Redesigning a Minibinder for Chorismate Mutase, Swap by Swap

Our target today is chorismate mutase, from Burkholderiaceae, the enzyme that turns chorismate into prephenate on the way to phenylalanine and tyrosine. Everything I show you, structures and binding effects alike, is computed; none of it has been measured.

The target chain: MQDQAFTPLFDATAGRLQIARLVVLAKWDSHQAIEDPTREEVVISTAANQAAAQGLSRAFAVRFFSDQIEANKVVQYGLLSNWRRAGKAPDEPRPNLVEDIRPRLDRLQVDFIQQLVATQDLRKEKDCPTRIAKASSLYAVEHHLDALYVVAFDRALARVCQD
The 77-residue minibinder we start from: MSEIDLEDLTFEELKAKFIKLLAGLKAESPKRTFKDYELIFKRRYNIYGGSEEAIEFFKEYVEVLMNILEEIKKERK

Computed backbone of the complex, before any changes:
Amino acid sequence: MQDQAFTPLFDATAGRLQIARLVVLAKWDSHQAIEDPTREEVVISTAANQAAAQGLSRAFAVRFFSDQIEANKVVQYGLLSNWRRAGKAPDEPRPNLVEDIRPRLDRLQVDFIQQLVATQDLRKEKDCPTRIAKASSLYAVEHHLDALYVVAFDRALARVCQD
Amino acid sequence: MSEIDLEDLTFEELKAKFIKLLAGLKAESPKRTFKDYELIFKRRYNIYGGSEEAIEFFKEYVEVLMNILEEIKKERK
């Protein structure tokens, strides 16, 4: 029987990684740096405050959303590496960071917090690291994640069991 | 500079290379932590064993990390 307790959290994680792809696609044209420590700190602090308002540990939320952001940068650096070797980014419409991407991140943030609350007991169990590893491995196969996205997925969930 | 000779590595050699890459990534960003990342990697490999398919996948995993480290270094210069 396939363990689906974490599937909504995995869906949110995969969704954020796809948004990261859109971000680097937009940044390719302007040659913007991937890292933005000031913006990253604001995002983490805002998310941690929202999570704390829902009863989650603020310290855990800082770790979790820090890991999500680092995972997003894994995707961005990996795609940047691929596109530089190819000499071009894909021929796709570029999204607007403020008008298109930020509202998606805001909505996804609500989903993340809901799923962190829903999985809190499971994430505190002794077998959480093994359970996450098994479930995420099956998720990656089922959703056809290539190696870049598997690396990013692992990075995103690195401390999910440390609540 | 993606000169990577992963073809003949044993599982233990791949693990050692992975650990060295994590140390390099940590050195480039001391605020980043990878300790649970190593745990997830170890548990994935233990679940699927040392099959040829699993070993080939982990070679791709290591190559991804190497490419990312290079990009981080470029951005910081």

The site on the target is mostly helical, and it is mixed. There is a greasy stretch, with Val74, Tyr77, Leu80, Ala147, Leu148, Val150 and Val151. Around it sit acids, Glu35, Glu40, Glu70 and Asp154, and bases, Lys73, Arg84, Arg85, Arg155 and Arg159. The binder meets this surface mainly with its third and fourth helices and the loop before helix 3. Every swap is made in the binder, and each round is judged against the best design so far, the parent sequence. Try to guess each outcome as the swaps are named.

Round 1. The swaps are F34Y and R44K on helix 3, with Y61F and E71M on helix 4. The design scores below the parent sequence, which stays. In the parent, binder Glu71 forms a salt bridge with target Arg84, and binder Tyr61 hydrogen-bonds to target Asp154. Met71 still lies against Tyr77, Leu80 and Ser81, and Phe61 against Val151, but both polar links are gone. Lys44 keeps its salt bridge to Asp154, and residue 34 makes no steady contact either way. Losing polar partners may explain the drop, though four swaps share it.

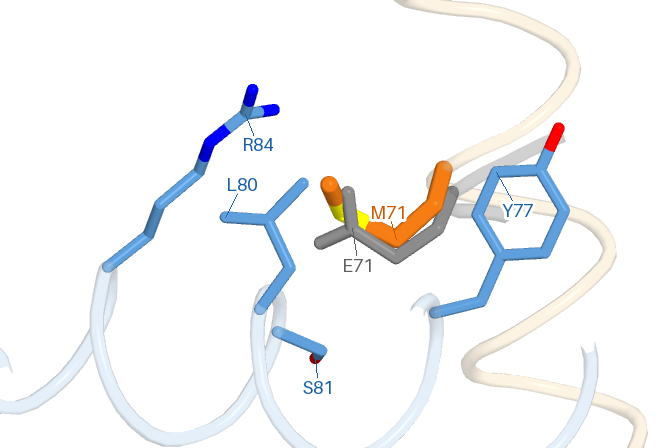
Binder swap E71M, with the old side chain in gray, the new one in orange, and target residues Tyr77, Leu80, Ser81 and Arg84 in blue. These views use one predicted model apiece and draw its polar contacts as dashes; the text follows the consensus of the predictions, so the two can differ.

Round 2. Two helix 3 swaps come together, Y37T and I47S. This design scores above the parent sequence and replaces it. Binder Tyr37 rests on target Arg155, whereas Thr37 rests on Asp154 instead. Binder Ile47 touches target Ala133 and Lys134, and Ser47 has no steady contact at all. The contacts shrink rather than grow, so they don't explain the gain.

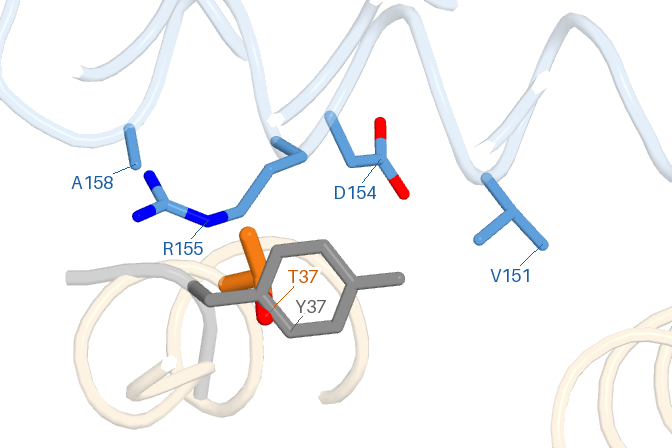
Binder swap Y37T near target residues Val151, Asp154, Arg155 and Ala158.

Round 3. We now try R43N on helix 3 with E71H on helix 4. Predicted affinity falls a long way, and the parent sequence stays. Binder Arg43 sits against target Pro129 and Ala133; Asn43 turns to Ala158 and hydrogen-bonds to the backbone of Leu157 and Ala158. His71 keeps the contacts with Tyr77, Leu80 and Ser81 but drops the salt bridge to Arg84. Histidine is a poor stand-in for a full negative charge, which may be part of the cost, but the pair can't be separated.

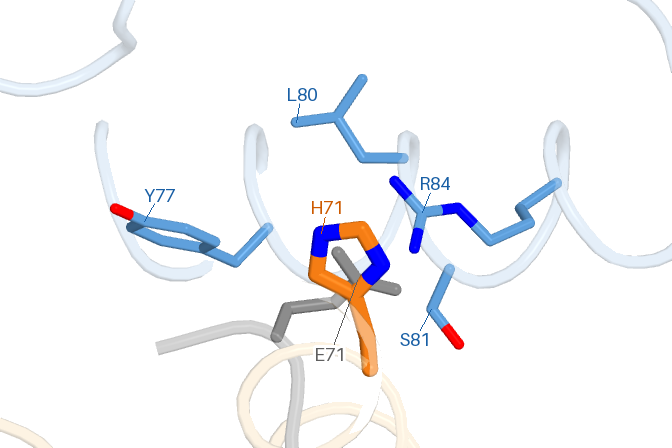
Binder swap E71H beside target residues Tyr77, Leu80, Ser81 and Arg84.

Round 4. Both swaps are on helix 4: L65M and K74S. The result scores below the parent sequence, so nothing is carried forward. Met65 actually contacts target Val151 more firmly than Leu65 does, and Lys74 only grazes Arg84 before Ser74 loses it. The swapped positions don't explain the drop. A possible clue lies nearby, where binder Glu75 loses its contacts with target Ala33 and Ile34.

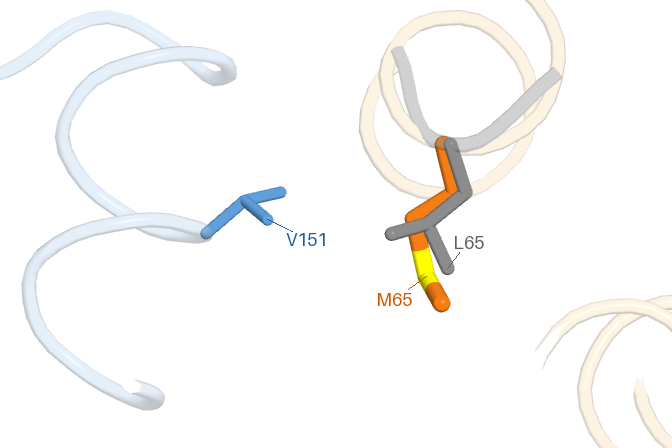
Binder swap L65M at target residue Val151.

Round 5. Four swaps this time: K31L in the loop, R44L on helix 3, and E71A and E75I on helix 4. Predicted affinity drops steeply, and the parent sequence holds. The new complex can't be modelled reliably, so we can only ask what was there before. Arg44 pairs with target Asp154 and Glu71 with Arg84, while Glu75 hydrogen-bonds to Tyr77 and to the backbone of Ile34. Lys31 has no steady contact. Nonpolar side chains can't replace those charged and polar links, a likely but unproven reason.

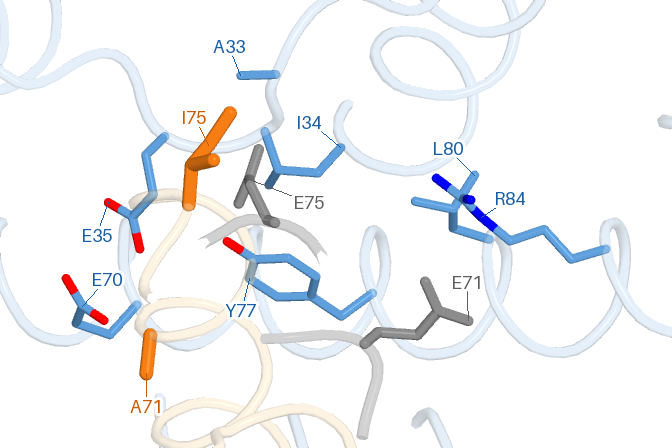
Binder swaps E75I and E71A, laid onto the earlier design's pose, with target residues Ala33, Ile34, Glu35, Glu70, Tyr77, Leu80 and Arg84.

Round 6. Here are R44D on helix 3 and E71D on helix 4. The pair scores far below the parent sequence, which remains in place. Again there is no trustworthy new pose. In the parent, Arg44 bridges to target Asp154, so Asp44 would put a negative charge near another one, and repulsion is a fair suspicion. Asp71 keeps the charge of Glu71 on a shorter side chain; what that costs by itself we can't tell.

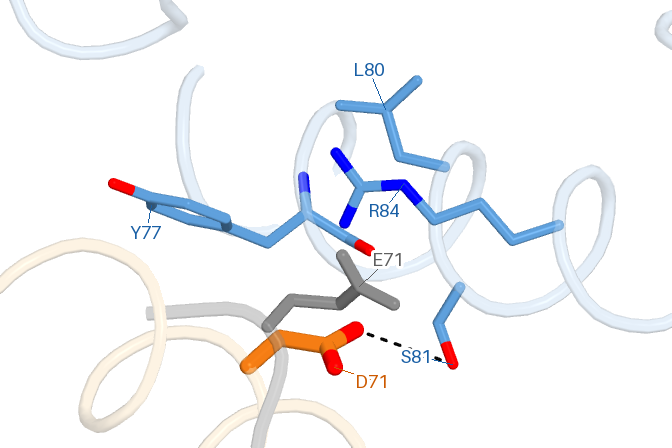
Binder swap E71D with target residues Tyr77, Leu80, Ser81 and Arg84.

Round 7. Next, R32G in the loop and V64I on helix 4. The design scores below its parent sequence and is set aside. Ile64 keeps every contact of Val64, with target Ala147, Leu148 and Val151. Residue 32 makes only slight contact before and after. Nearby, though, binder Phe57 loses Ala147 and Tyr61 loses Val150. The larger isoleucine may crowd its neighbors, but that is only an inference.

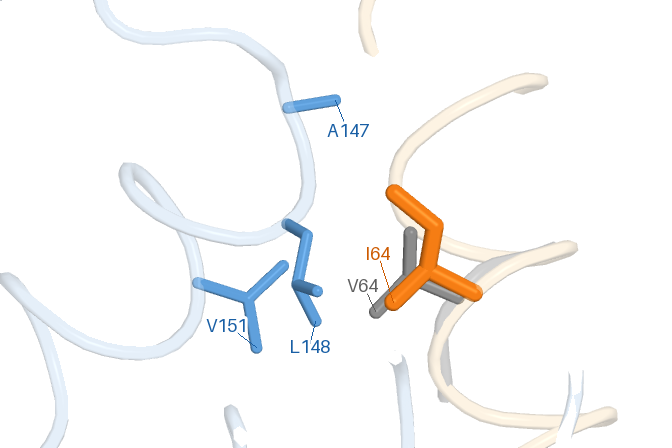
Binder swap V64I against target residues Ala147, Leu148 and Val151.

Round 8. R32Y and V64I return us to those two positions, now joined by E71L and E75W on helix 4. Predicted affinity falls sharply, and the parent sequence stays. No new pose is firm enough to read. What is at stake is the Glu71 salt bridge to target Arg84, and Glu75's hydrogen bonds to Tyr77 and the Ile34 backbone. Leucine can't make such links, and tryptophan can't supply the lost negative charge, so their loss plausibly contributes.

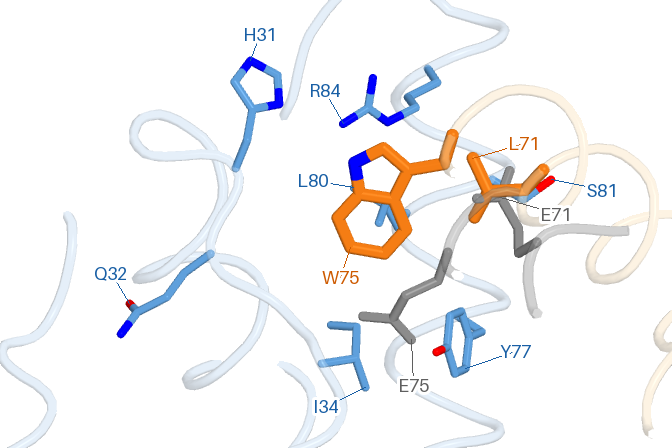
Binder swaps E71L and E75W near target residues His31, Gln32, Ile34, Tyr77, Leu80, Ser81 and Arg84.

Round 9. The swaps are T33V in the loop, F34R on helix 3, and V64E and E71R on helix 4. This one scores far below the parent sequence and goes no further. The whole binder shifts on the target. Glu64 keeps Ala147 but loses Leu148 and Val151, Arg71 merely grazes Arg85, and residues 33 and 34 give up contacts that were slight anyway. Charge seems badly placed here: an acid in a greasy patch, and a base among arginines.

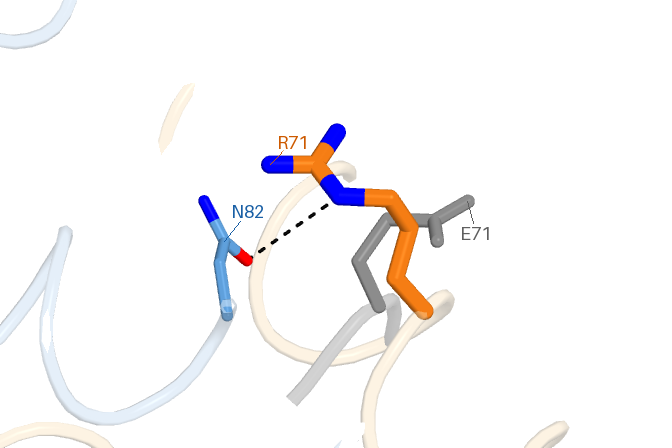
Binder swap E71R, with the old binder laid onto the new pose and target residue Asn82 drawn.

Round 10. Now R32I in the loop, plus Y61R, N67E and K74A on helix 4. Predicted affinity falls heavily, leaving the parent sequence unchanged. The new pose is too uncertain to interpret. Tyr61 is the one substantial contact among the four, resting on target Val150, Val151 and Asp154 and hydrogen-bonding to Asp154. Arginine could in principle pair with that aspartate, but it is a poor match for the two valines. That is a possible reason, not an isolated one.

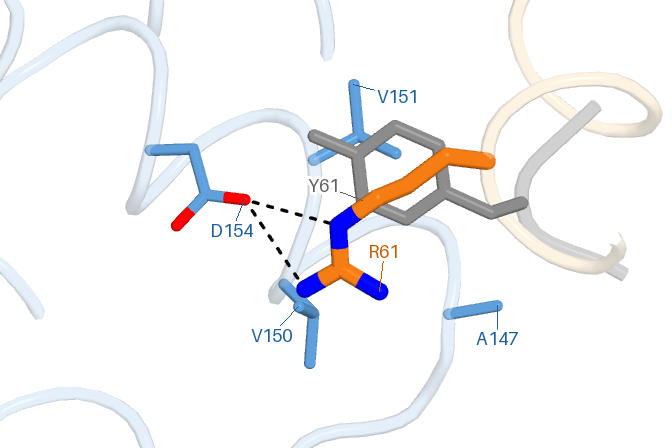
Binder swap Y61R with target residues Ala147, Val150, Val151 and Asp154.

Round 11. E3R on helix 1 comes with three helix 3 swaps: F34Y, R43L and R44K. The design scores above the parent sequence and takes its place. Tyr34 now rests on target Arg155, which Phe34 only grazed. Leu43 keeps Arg43's contacts with Pro129 and Ala133, and a nonpolar side chain plausibly suits them. Lys44 holds the salt bridge to Asp154, hydrogen-bonds to Ser136 rather than Ser137, and adds contact with Ala133. Residue 3 touches nothing, and the four can't be ranked.

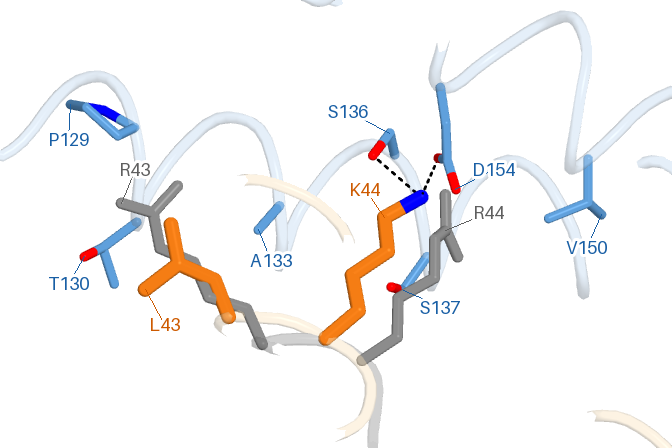
Binder swaps R44K and R43L near target residues Pro129, Thr130, Ala133, Ser136, Ser137, Val150 and Asp154.

Round 12. The swaps are T33G in the loop and D36R, I40L and F41V on helix 3. Predicted affinity rises by a large step, and this becomes the parent sequence. Ile40 contacts only target Ala158, whereas Leu40 reaches Ala133, Asp154 and Leu157. Val41 gains Asp154. Arg36 gives up Asp36's salt bridge with Arg159 yet lies along Ala158 and Arg159. In the loop, the backbone of binder Arg32 now hydrogen-bonds to Arg155. Better nonpolar contact around residue 40 may help, but the credit belongs to the group.

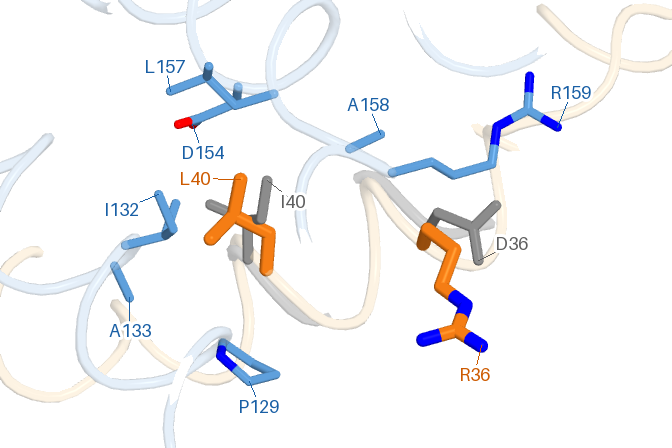
Binder swaps I40L and D36R with target residues Pro129, Ile132, Ala133, Asp154, Leu157, Ala158 and Arg159.

Round 13. R36D restores the earlier aspartate on helix 3, alongside S51E in a loop. The design scores far below the parent sequence, which stays. Asp36 still touches target Ala158 and Arg159 and even gains a hydrogen bond to Gln162, while residue 51 has no steady contact before or after. Simple charge matching would favor Asp36, so it doesn't explain this. The losses are next door: Leu40 leaves Leu157, and Val41 leaves Asp154.

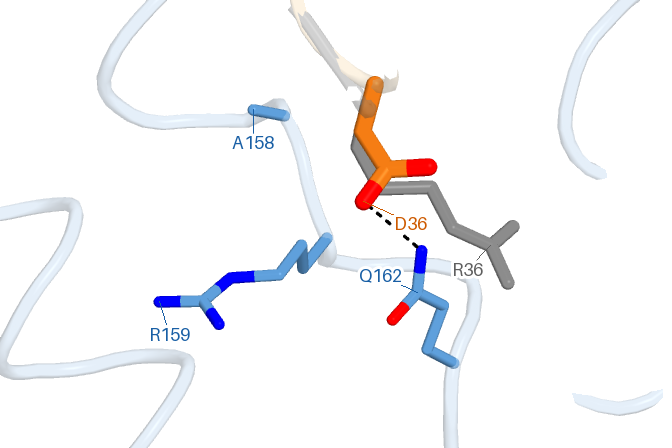
Binder swap R36D with target residues Ala158, Arg159 and Gln162.

Round 14. We have L40Q, V41L and S47E on helix 3, and E75P on helix 4. Predicted affinity falls a long way, and the parent sequence survives. The binder shifts. Gln40 trades target Ala133, Asp154 and Leu157 for Pro129, Leu41 only grazes Asp154, and residue 47 stays out of contact. Pro75 loses Glu75's hydrogen bonds to Tyr77 and to the backbone of Ile34 and Glu35. Proline also tends to disrupt helices, a plausible share of the trouble.

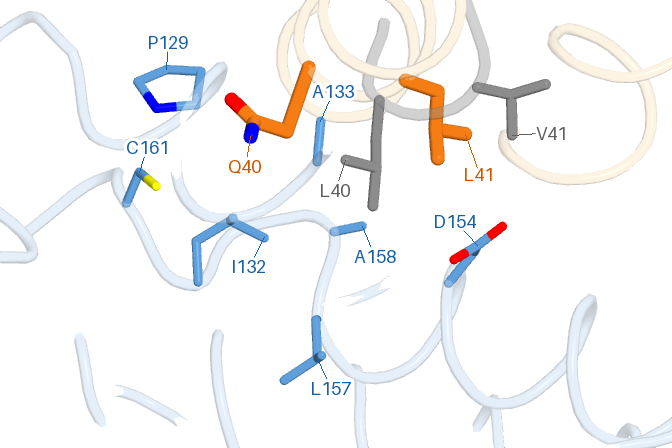
Binder swaps L40Q and V41L near target residues Pro129, Ile132, Ala133, Asp154, Leu157, Ala158 and Cys161.

Round 15. L40Q appears again, with S29I in the loop and L65M and I72A on helix 4. The combination scores far below the parent sequence and is dropped. Met65 still contacts target Val151, and Ala72 still contacts Tyr77. Ile29, however, loses Ser29's hydrogen bond to Glu35, and Gln40 has only slight contact with Pro129, Ile132 and Ala133. A polar glutamine is probably a weak substitute for leucine beside such nonpolar residues.

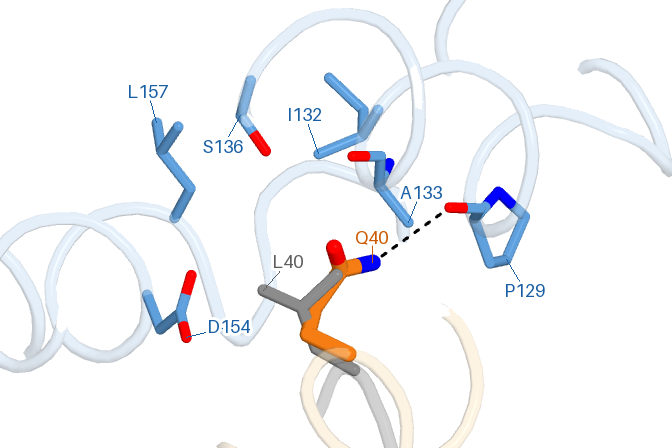
Binder swap L40Q with target residues Pro129, Ile132, Ala133, Ser136, Asp154 and Leu157.

Round 16. Helix 3 takes R36K and L40Q; helix 4 takes F57I and E75R. Predicted affinity plunges, so the parent sequence stays. The pose moves, and Lys36, Gln40 and Ile57 all end without steady contact. Phe57 had rested on target Asp146, Ala147 and Val150. Arg75 touches Tyr77 and Leu80 but has lost the hydrogen bonds Glu75 made. Reversing that charge may hurt, yet with the binder displaced, no single swap can be blamed.

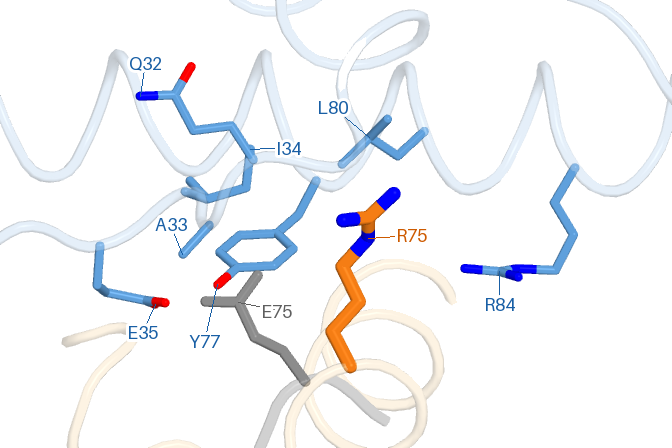
Binder swap E75R with target residues Gln32, Ala33, Ile34, Glu35, Tyr77, Leu80 and Arg84.

Round 17. Two neighbors on helix 4 change, Y61L and V64Y. The design scores far below the parent sequence, and neither swap is kept. Leu61 still contacts target Val151 and gains Ala147, but loses Val150 and the hydrogen bond to Asp154. Tyr64 gains a hydrogen bond to Asn82 while losing Val151, and the binder shifts. Tyrosine is much bulkier than valine, so crowding at 64 is a reasonable guess.

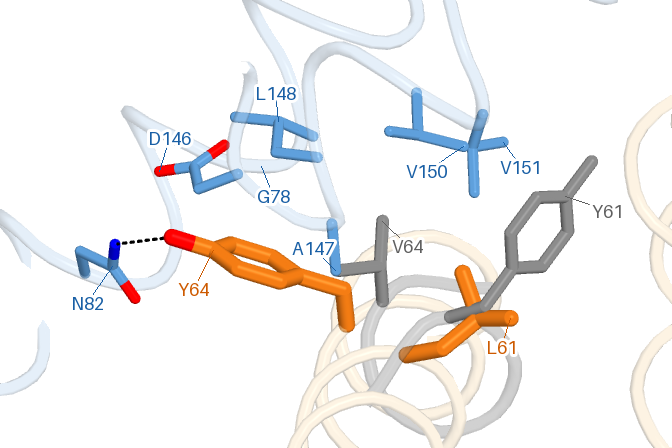
Binder swaps V64Y and Y61L with target residues Gly78, Asn82, Asp146, Ala147, Leu148, Val150 and Val151.

Round 18. The swaps are Y34I and V41A on helix 3, with N67S and E71R on helix 4. Predicted affinity falls far, and the parent sequence remains. The new pose can't be trusted. Before the change, Tyr34 rests on target Arg155, Val41 on Asp154, and Glu71 bridges to Arg84; Asn67 has only slight contact. Arg71 would set like charge against Arg84, a likely penalty within the group.

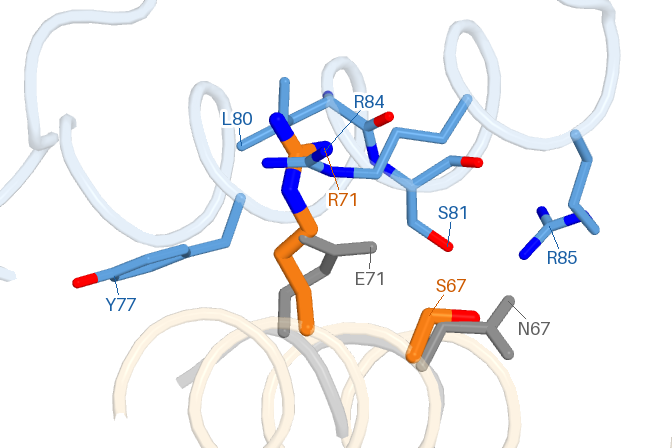
Binder swaps E71R and N67S, laid onto the earlier design's pose, with target residues Tyr77, Leu80, Ser81, Arg84 and Arg85.

Round 19. Finally, K44S on helix 3 and N67I on helix 4. The pair scores far below the parent sequence and is not adopted. Lys44 bridges to target Asp154, hydrogen-bonds to Ser136 and touches Ala133; Ser44 only brushes Ser137. Residue 67 has slight contact both ways. Serine has no charge to offer Asp154, which probably matters. The loop suffers too, as the Arg32 backbone loses its hydrogen bonds to Arg155 and Arg159.

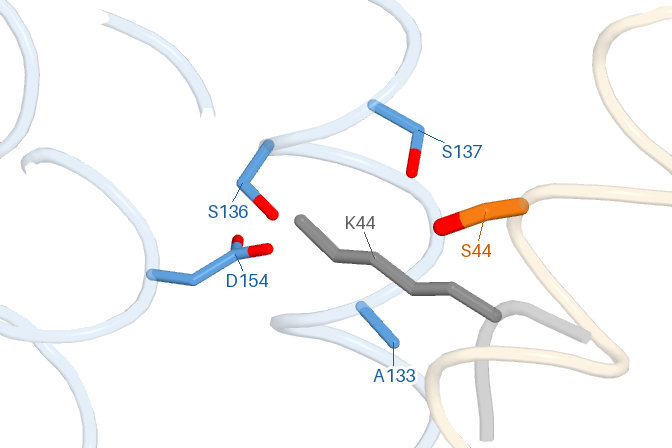
Binder swap K44S with target residues Ala133, Ser136, Ser137 and Asp154.

So the best design is the one from round 12, carrying the swaps of rounds 2, 11 and 12. It scores far above the starting design, and its modelled interface is confident.

The final binder: MSRIDLEDLTFEELKAKFIKLLAGLKAESPKRGYKRTELLVKLKYNSYGGSEEAIEFFKEYVEVLMNILEEIKKERK

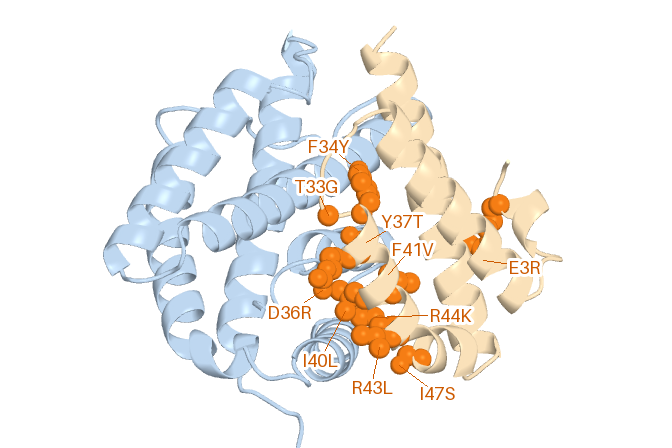
The whole final complex, target in pale blue and binder in pale orange, with side chains that differ from the start as orange spheres.

What does this target want from a binder? No swap was tested alone, so take these as leanings the predictions favor. On helix 4, they favor glutamate at 71, facing Arg84, and at 75, facing Tyr77 and the backbone of Ile34 and Glu35. Every replacement tried at either position sat in a losing design, including arginine at both.

Along the greasy stretch, they favor Phe57, Tyr61 and Val64; larger, smaller or charged substitutes there all came in designs that fell. Leu65 is less clear, since methionine kept its contact.

On helix 3, position 44 wants a positive charge for Asp154. Arginine and lysine both served, while leucine, aspartate and serine appeared only in losing designs. Position 40 favors leucine, and glutamine is best avoided. Leucine also fits at 43, beside Pro129 and Ala133. Arginine at 36 is favored in the final setting, for reasons the contacts leave open, as they do for Thr37 and Ser47. Above all, avoid acids facing Asp154, bases facing Arg84, and polar side chains where the surface is greasy.